A nanobody on the helical face of kinesin light chain

The target here is kinesin light chain from Dikarya, in a stretch that may be a single domain of the protein. Kinesin light chains help connect the kinesin motor to its cargo.

The site poses a mixed chemical problem. Helices present a greasy patch, with Ile22, Met25, Met43, Leu46, Tyr50, Leu62 and Ala65, but charged residues of both signs surround it: Glu26, Lys29, Glu34, Lys57 and Glu58. A binder has to bury its own greasy side chains there without setting like charges against each other or leaving polar groups unpaired.

The binder is a nanobody, a single antibody domain that makes contact through three loops, CDR1, CDR2 and CDR3. Both chains are numbered sequentially from their first residue. Everything said here about structure and binding comes out of a prediction model; none of it has been measured at the bench.

Target sequence: MANLAATYCNQERWNEAEGLQIAVMEARKRLLGEEHPDTLGSMGNLALTYKNQGRWKEAEGLEMAVMKARKRLLGEEHPDTLKA

Starting nanobody: EVQLVESGGGLVQPGGSLRLSCAASGFDLILHAMAWFRQAPGKEREGVSGITALSGNTYYADSVKGRFTISSDNAKNTVYLQMNSLRPEDTAVYYCARGKSIRPLSLKEEDFDYWGKGTLVTVSS

Computed backbone of the complex, before any changes:
């Protein structure tokens, strides 16, 4: 599904890509968690689709969520966040 | 670590207004549909209103349309229910619920995976 969604974006079929990208993001969110890099990648792809559809507020919402998650993973404001 | 904390319930006269808040933590509001449910004494819990924070789309039960307004403040990770023109039949414990999906499908309890403890709204003369 992720590769098919990318193909639809390359063909500029943004509405069809949105449906597939939501499905991929939902699956990754459930299986890997909201902050997993693959989930964040899916959110970025969906944000790009929203930008190409002119849905700037929705794109911004996803980009802010990605930025917030990456900030937590890097531990820049949470010094007790240690990763193995 | 997911928490939903409702507030704003209380005693109000018929025709009055209340604003409920649901402060969410442990997840990003924009990645889930959110809803308010209510349960009156002796009745089944029923869906009241829902919102997708990402798109801003809203849904209302017929019994509250035109009187209640659901909204979200995504920066504060908080959902609100503005309740106007309250009636005695609106008396219930109101629950905030987190949807399993970013898209709202319906106000069915099975579509929601986390619930607040509820806030009591009493409408009485």
């Amino acid at each position: 599904m992720a590769n098919l969604a990318a193909t639809y974006c390359n063909q500029e079929r943004w509405n069809e890509a949105e449906g597939l990208q939501i499905a991929v993001m939902e699956a990754r969110k459930r299986l890997l968690g909201e902050e997993h890099p693959d989930t964040l990648g899916s959110m970025g792809n969906l944000a790009l689709t929203y930008k190409n559809q002119g849905r700037w507020k929705e794109a911004e919402g996803l980009e802010m969520a990605v930025m917030k998650a990456r900030k937590r993973l890097l531990g820049e404001e949470h010094p007790d966040t240690l990763k193995a | 670590e997911v928490q939903l904390v409702e507030s704003g319930g209380g005693l109000v006269q018929p025709g009055g207004s209340l604003r409920l808040s649901c402060a969410a933590s442990g997840f990003d509001l924009i990645l889930h549909a959110m809803a308010w449910f209510r349960q009156a004494p002796g009745k089944e819990r029923e869906g009241v209103s829902g919102i997708t924070a990402l798109s801003g789309n809203t849904y209302y039960a017929d019994s509250v349309k035109g009187r209640f307004t659901i909204s979200s403040d995504n920066a504060k990770n908080t959902v609100y229910l503005q309740m106007n023109s309250l009636r005695p039949e609106d008396t219930a414990v109101y629950y905030c619920a987190r949807g399993k999906s970013i898209r709202p499908l319906s106000l069915k309890e099975e579509d929601f995976d986390y619930w607040g403890k509820g806030t009591l709204v009493t409408v009485s003369s």

In the starting model, CDR1 lies near the target's Glu34 and Lys29, CDR2 covers Tyr50, Glu58 and Leu62, and CDR3 reaches Ile22, Met25 and Glu26. Each round modifies the best design so far, which I call the reference.

Round 1. The changes are Asp28Thr and Ala33Gly in CDR1, and Ile102Met in CDR3. Asp28 makes a backbone hydrogen bond to the target's Glu34 and a salt bridge to its Lys68. Ala33 has no steady contact. Ile102 packs against Met25 and Glu26, with a backbone hydrogen bond to Glu26. Predicted binding is stronger, so this trio becomes the reference. Thr28 keeps its backbone bond and adds a side-chain one to Glu34, while Met102 now covers Ile22 and Met25. One likely reason is that threonine can bond to Glu34 without bringing a negative charge, though the three changes share the credit.

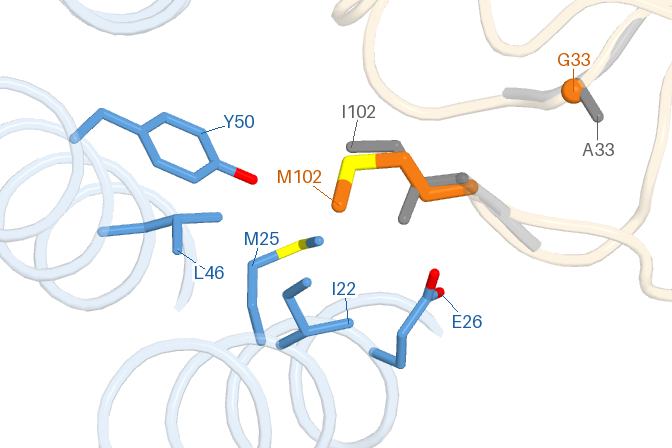
Close-up of Ile102Met and Ala33Gly near target residues Ile22, Met25, Glu26, Leu46 and Tyr50, with old side chains gray, new ones orange and the target's residues blue. Dashes in these pictures mark polar contacts in a single prediction; the text follows the consensus of the predictions, so the two can differ.

Round 2. Four changes arrive together: His32Glu, Lys100Asp, Ser101Tyr and Arg103Phe. In the reference, His32 hydrogen-bonds to Glu34 and the backbone of Lys100 bonds to Lys29. Ser101 and Arg103 make only light contact, around Glu26. The set is expected to reduce affinity greatly, and the reference stands. The model no longer settles on a reliable placement, so there are no new contacts to read. Glu32 would put a negative charge where His32 met the negative Glu34, which probably hurts, but the round cannot isolate it.

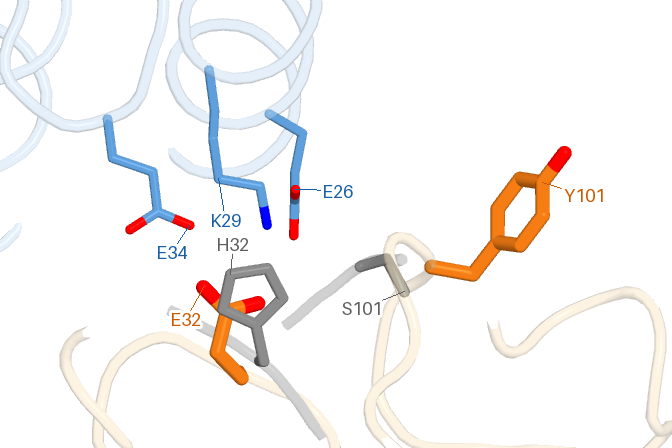
Close-up of Ser101Tyr and His32Glu, laid onto the earlier design's pose, with target residues Glu26, Lys29 and Glu34.

Round 3. Now His32Pro, Ser55Gly and Lys100Glu are tried on the round 1 reference. His32 and Lys100 hold the bonds just described, and Ser55, in CDR2, packs on the target's Glu58. Predicted binding is much weaker; nothing is carried forward. Again the binder's position is too uncertain to interpret. Proline has no side-chain group to replace histidine's hydrogen bond, a plausible part of the loss among three changes.

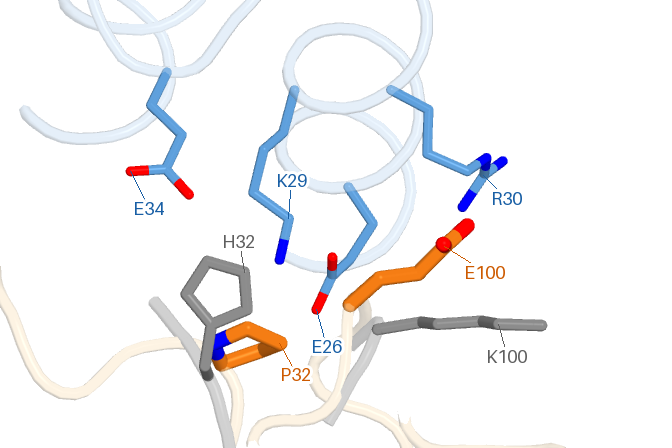
Close-up of Lys100Glu and His32Pro, laid onto the earlier design's pose, with target residues Glu26, Lys29, Arg30 and Glu34.

Round 4. The changes are Phe27Ser, Leu31Tyr, Lys100Ser and Ser101Trp. Leu31 is the busiest of these residues: it packs among Met25, Lys29, Glu34 and Met43, and its backbone bonds to Lys29. Phe27 only grazes Glu34, and Ser101 sits lightly by Glu26 and Lys29. Affinity is expected to drop sharply, and the reference is kept. No trustworthy arrangement emerges. Tyrosine and tryptophan are far larger than the residues they replace, so crowding is a reasonable suspicion, but no single change can be blamed.

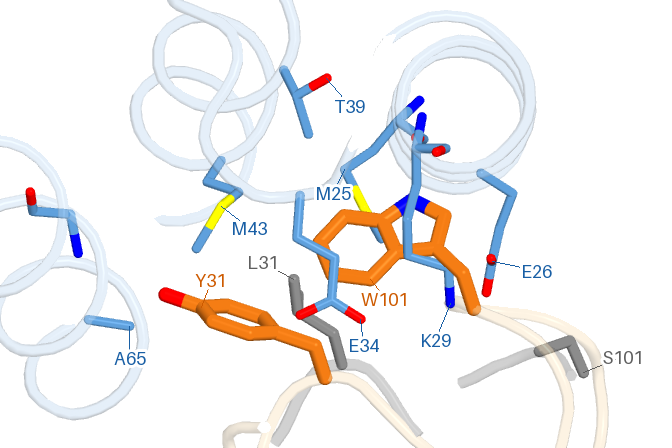
Close-up of Leu31Tyr and Ser101Trp, laid onto the earlier design's pose, with target residues including Met25, Lys29, Glu34 and Met43.

Round 5. A single change, Ser101Thr, enlarges a CDR3 side chain that rests lightly near Glu26 and Lys29. Predicted binding is essentially unchanged, and the reference stays. Thr101 does pack on Glu26, but Leu54 loses its contact with Tyr50, and the binder's Arg103 comes close to the target's Arg55, like charge to like. Perhaps the gain and the losses cancel.

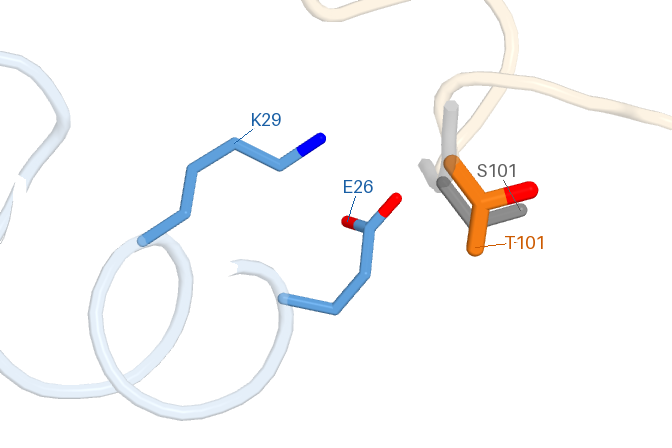
Close-up of Ser101Thr with target residues Glu26 and Lys29.

Round 6. Another single change, Ile30Val, trims a CDR1 residue that packs on Gly61, Leu62 and Ala65. It is expected to enhance affinity, and Val30 enters the reference. Oddly, the shorter side chain touches less: only light contact with Gly61 and Ala65 remains. The credit belongs to this change, but the contacts do not explain it.

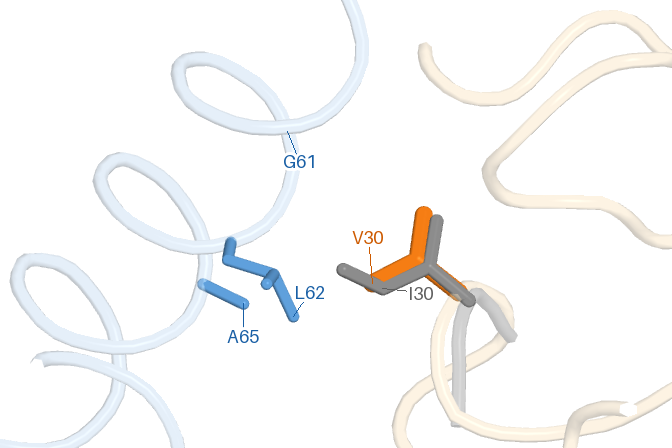
Close-up of Ile30Val with target residues Gly61, Leu62 and Ala65.

Round 7. Thr28Gln, Leu54Ile and Arg103Lys are made on the new reference. Thr28 bonds to Glu34 through both backbone and side chain. Leu54 packs on Tyr50, Glu58, Gly61 and Leu62. Arg103 has a salt bridge to Glu18 and packs on Ile22, though it also lies near the target's Arg55. Predicted binding is far weaker, and the changes are dropped. Gln28 keeps its backbone bond and reaches Ala65, Ile54 loses Gly61, Lys103 finds no steady partner, and Lys100 loses its backbone bond to Lys29. Those losses may matter, but they cannot be assigned to one change.

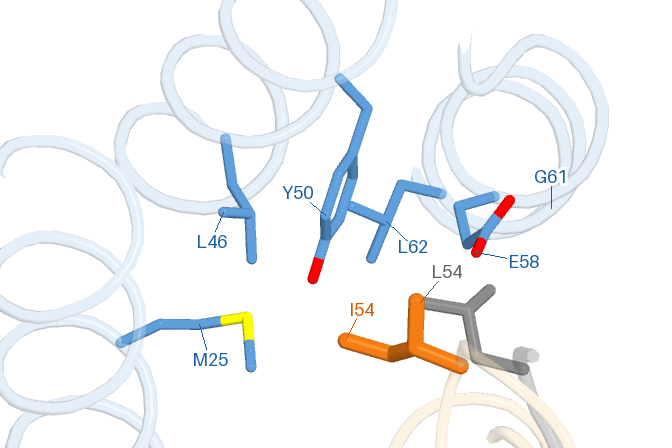
Close-up of Leu54Ile with target residues Met25, Leu46, Tyr50, Glu58, Gly61 and Leu62.

Round 8. This time the changes are Leu31Arg, Leu54Val and Ser55Gln. The two leucines fill the greasy contacts already described, Leu31 around Met25 and Met43, Leu54 around Tyr50 and Leu62, while Ser55 packs on Glu58. Affinity is expected to fall steeply; the reference holds. The model gives no dependable pose. Arg31 would bring a positive charge close to Lys29 and the methionines, an unfavorable setting that may contribute.

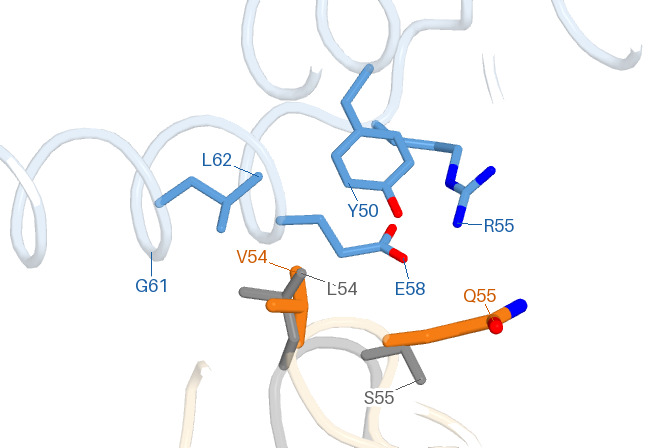
Close-up of Leu54Val and Ser55Gln, laid onto the earlier design's pose, with target residues Tyr50, Arg55, Glu58, Gly61 and Leu62.

Round 9. Phe27Tyr, Leu31Glu and Ser101Pro come next. Phe27 and Ser101 touch the target only lightly, whereas Leu31 is buried among Met25, Lys29, Glu34 and Met43. The combination is predicted to bind much more weakly, so the reference is unchanged. Where the loops would sit is unclear. Glu31 would carry a negative charge into greasy surroundings beside Glu34, a likely cost, although two other changes accompany it.

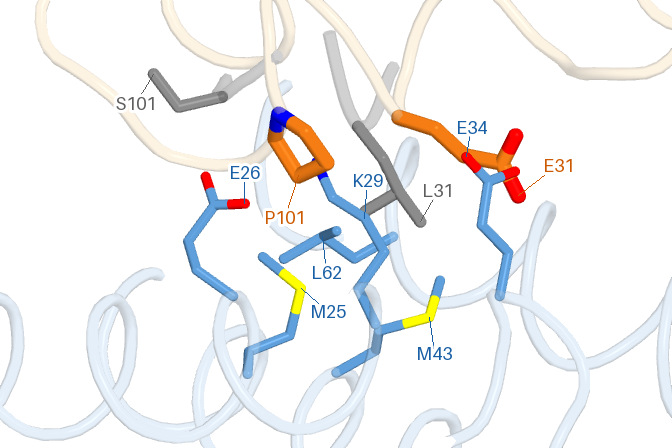
Close-up of Leu31Glu and Ser101Pro, laid onto the earlier design's pose, with target residues including Met25, Lys29, Glu34 and Met43.

Round 10. The set is Thr28Val, Leu31Phe, Lys100Tyr and Ser101His. Thr28 bonds to Glu34, Leu31 packs in its greasy setting, the backbone of Lys100 bonds to Lys29, and Ser101 lies lightly alongside. A large loss of affinity is expected, and none of the four is adopted. The interface cannot be placed with confidence. Valine's side chain cannot make threonine's hydrogen bond, which may be one cost among several.

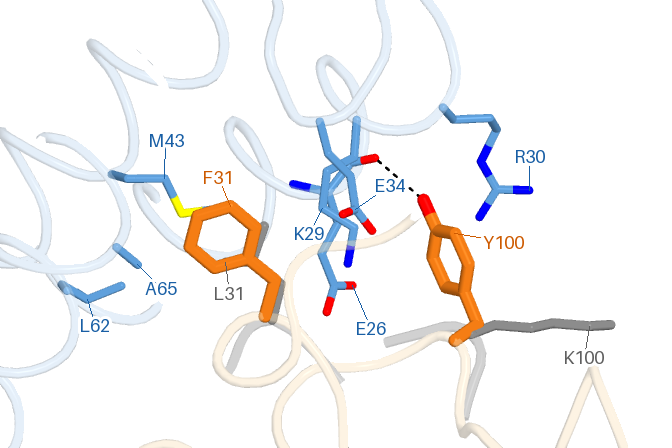
Close-up of Leu31Phe and Lys100Tyr with target residues including Glu26, Lys29, Glu34 and Met43.

Round 11. Here Leu31Asn, Leu54His, Ser55Asn and Ser101Met are combined. Two greasy anchors turn polar, Ser55 gives up its small side chain over Glu58, and lightly placed Ser101 becomes greasy. Predicted binding is again far weaker, leaving the reference in place. There is no firm pose to inspect. Polar groups at 31 and 54 would be poorly matched to Met25, Met43 and Leu62, which probably counts against the set.

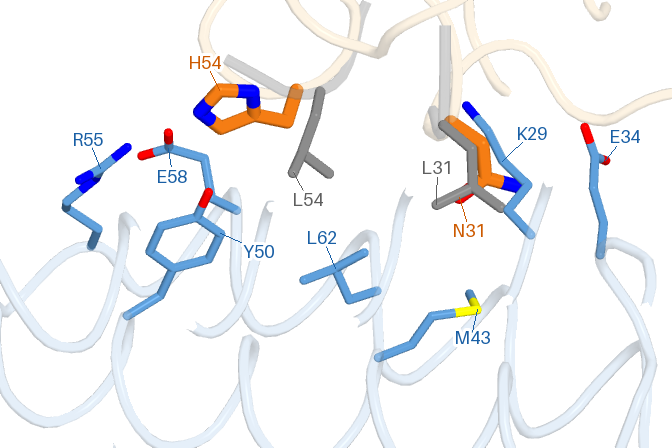
Close-up of Leu54His and Leu31Asn, laid onto the earlier design's pose, with target residues including Lys29, Met43, Tyr50, Glu58 and Leu62.

Round 12. Arg103Ile is tested alone. Arg103 forms a salt bridge with Glu18 and packs on Ile22, but sits near the target's positively charged Arg55. The change is expected to reduce affinity severely, and Arg103 remains in the reference. The model loses its confident placement. Isoleucine cannot replace the salt bridge, a sensible partial explanation in this background.

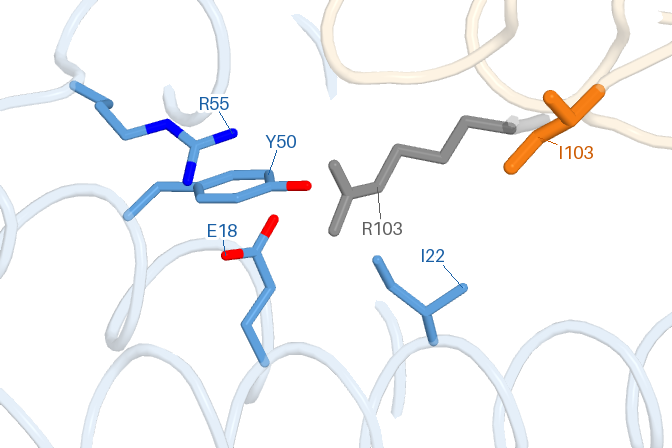
Close-up of Arg103Ile with target residues Glu18, Ile22, Tyr50 and Arg55.

Round 13. The changes are Phe27Val, Ser55Glu and Ser101Asn. Phe27 grazes Glu34, Ser55 packs on Glu58, and Ser101 barely meets Glu26 and Lys29. Predicted binding is much weaker, and the reference survives. Glu55 gains a salt bridge to the target's Arg55 but approaches Glu18, another acid. Asn101 packs on Glu26, Val30 packs on Ala65, and Thr28 loses its backbone bond to Glu34. The repulsion from Glu18 may outweigh the new salt bridge, though the changes are not separated.

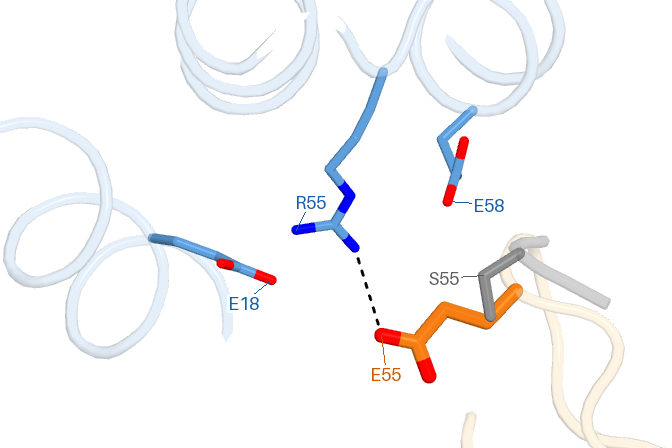
Close-up of Ser55Glu with target residues Glu18, Arg55 and Glu58.

Round 14. Arg103Ile returns, now paired with Leu29Phe in CDR1. Leu29 has no steady target contact; Arg103 has the salt bridge and packing seen in round 12. Together they are expected to enhance affinity, and both join the reference. Phe29 still makes no steady contact, Ile103 only skims Ile22 and Glu26, and Thr28 now packs on Glu34. Compared with round 12, Phe29 is what turns Ile103 from harmful to helpful. Its larger aromatic ring may steady CDR1 from within, but the contacts do not prove it.

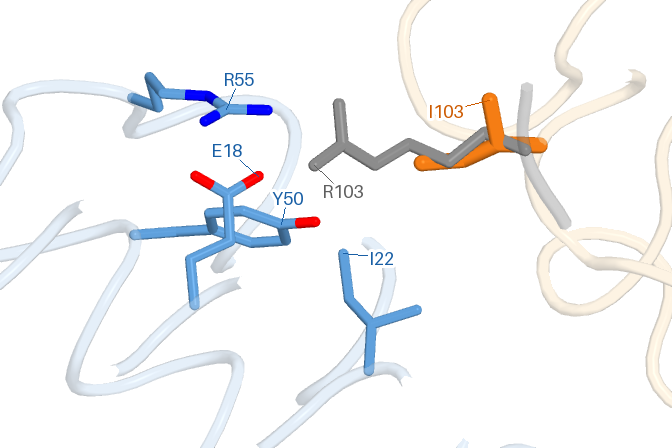
Close-up of Arg103Ile with target residues Glu18, Ile22, Tyr50 and Arg55.

Round 15. Ala53Gly and Met102Ile are made on this updated reference. Ala53 has no steady contact, while Met102 packs on Ile22 and Met25 and keeps a backbone bond to Glu26. Predicted binding falls a long way, and the reference stays. Ile102 retains the backbone bond but packs only on Glu26. In CDR2, Leu54 and Ser55 both lose Glu58. Isoleucine's shorter reach is a likely factor, though Gly53 could also contribute.

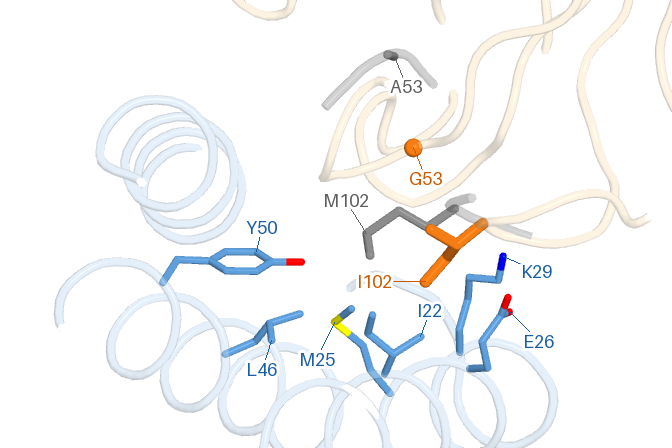
Close-up of Met102Ile and Ala53Gly with target residues including Ile22, Met25, Glu26 and Tyr50.

Round 16. Pro104Leu, Leu105Lys and Asp111Glu all fall in parts of CDR3 with no steady target contact. Predicted affinity holds level, and the reference is not updated. The new residues do not touch the target steadily either, which fits the flat result.

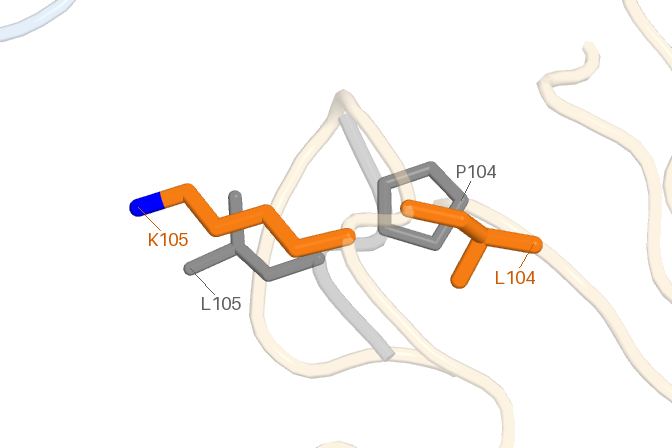
Close-up of Pro104Leu and Leu105Lys, with no target residue close enough to be drawn.

Round 17. Leu31Ile and Met102Phe alter two greasy anchors, Leu31 among Met25, Lys29, Glu34 and Met43, and Met102 over Ile22 and Met25. Binding is predicted to be far weaker, so both originals remain. Yet Ile31 keeps every listed contact, and Phe102 keeps its own and adds Leu46. The contacts do not explain the loss; a subtler misfit in shape is possible.

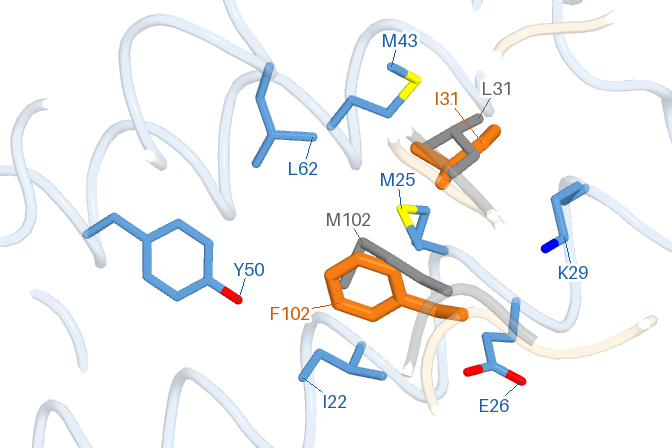
Close-up of Leu31Ile and Met102Phe with target residues including Ile22, Met25, Lys29, Met43 and Leu62.

Round 18. Ala53Val and Asn57Arg in CDR2 are joined by Leu105Lys and Asp111Glu in CDR3. None of the four original residues has a steady target contact. Predicted binding is stronger, and all four changes enter the reference. None gains a steady contact, so the interface does not show why. The two CDR3 changes were neutral alongside Pro104Leu in round 16, which hints at the CDR2 pair without proving it.

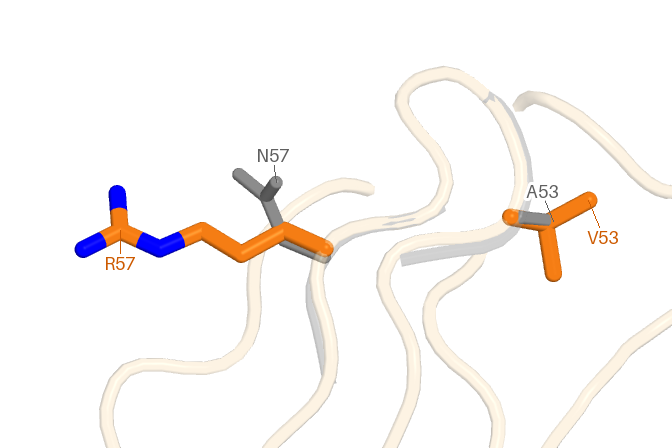
Close-up of Ala53Val and Asn57Arg, with no target residue close enough to be drawn.

That round's reference is the best design overall, with far stronger predicted binding than the starting nanobody.

Final nanobody: EVQLVESGGGLVQPGGSLRLSCAASGFTFVLHGMAWFRQAPGKEREGVSGITVLSGRTYYADSVKGRFTISSDNAKNTVYLQMNSLRPEDTAVYYCARGKSMIPKSLKEEEFDYWGKGTLVTVSS

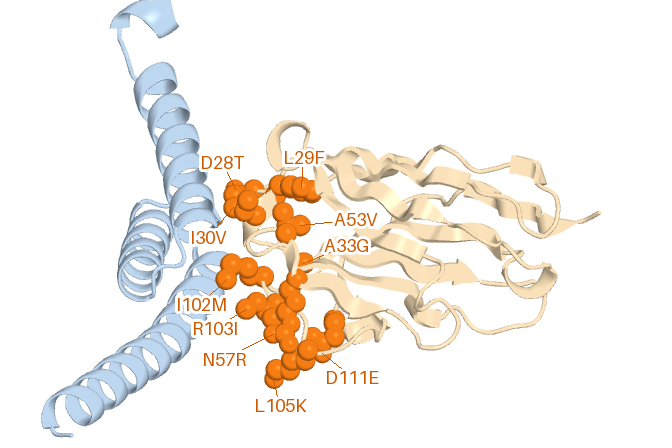
The whole final complex, with the target pale blue, the binder pale orange and the side chains that differ from the start shown as orange spheres.

So what does this target want from a binder? The predictions favor leucine at 31, set among Met25, Lys29, Glu34 and Met43: six replacements, whether charged, polar, aromatic or merely branched differently, all appear in much weaker designs, though always with companions. They favor leucine at 54 over Gly61 and Leu62, and methionine at 102 over Ile22 and Met25, with the same caution. Around Glu34, they favor small, polar Thr28 and hydrogen-bonding His32. Ser55 suits the space by Glu58; larger, acidic or absent side chains there all accompany losses. Lys100 contributes through its backbone, and every set that replaces it fares badly.

Position 103 depends on its surroundings: isoleucine is favored only with Phe29. Val30, tested alone, shows that fewer contacts can still mean better predicted binding. The main things to avoid are an acid facing Glu34 or Glu18, and charged or polar groups in the greasy patch. Beyond the contact surface, changes may be neutral or helpful, and there the contacts offer little guidance.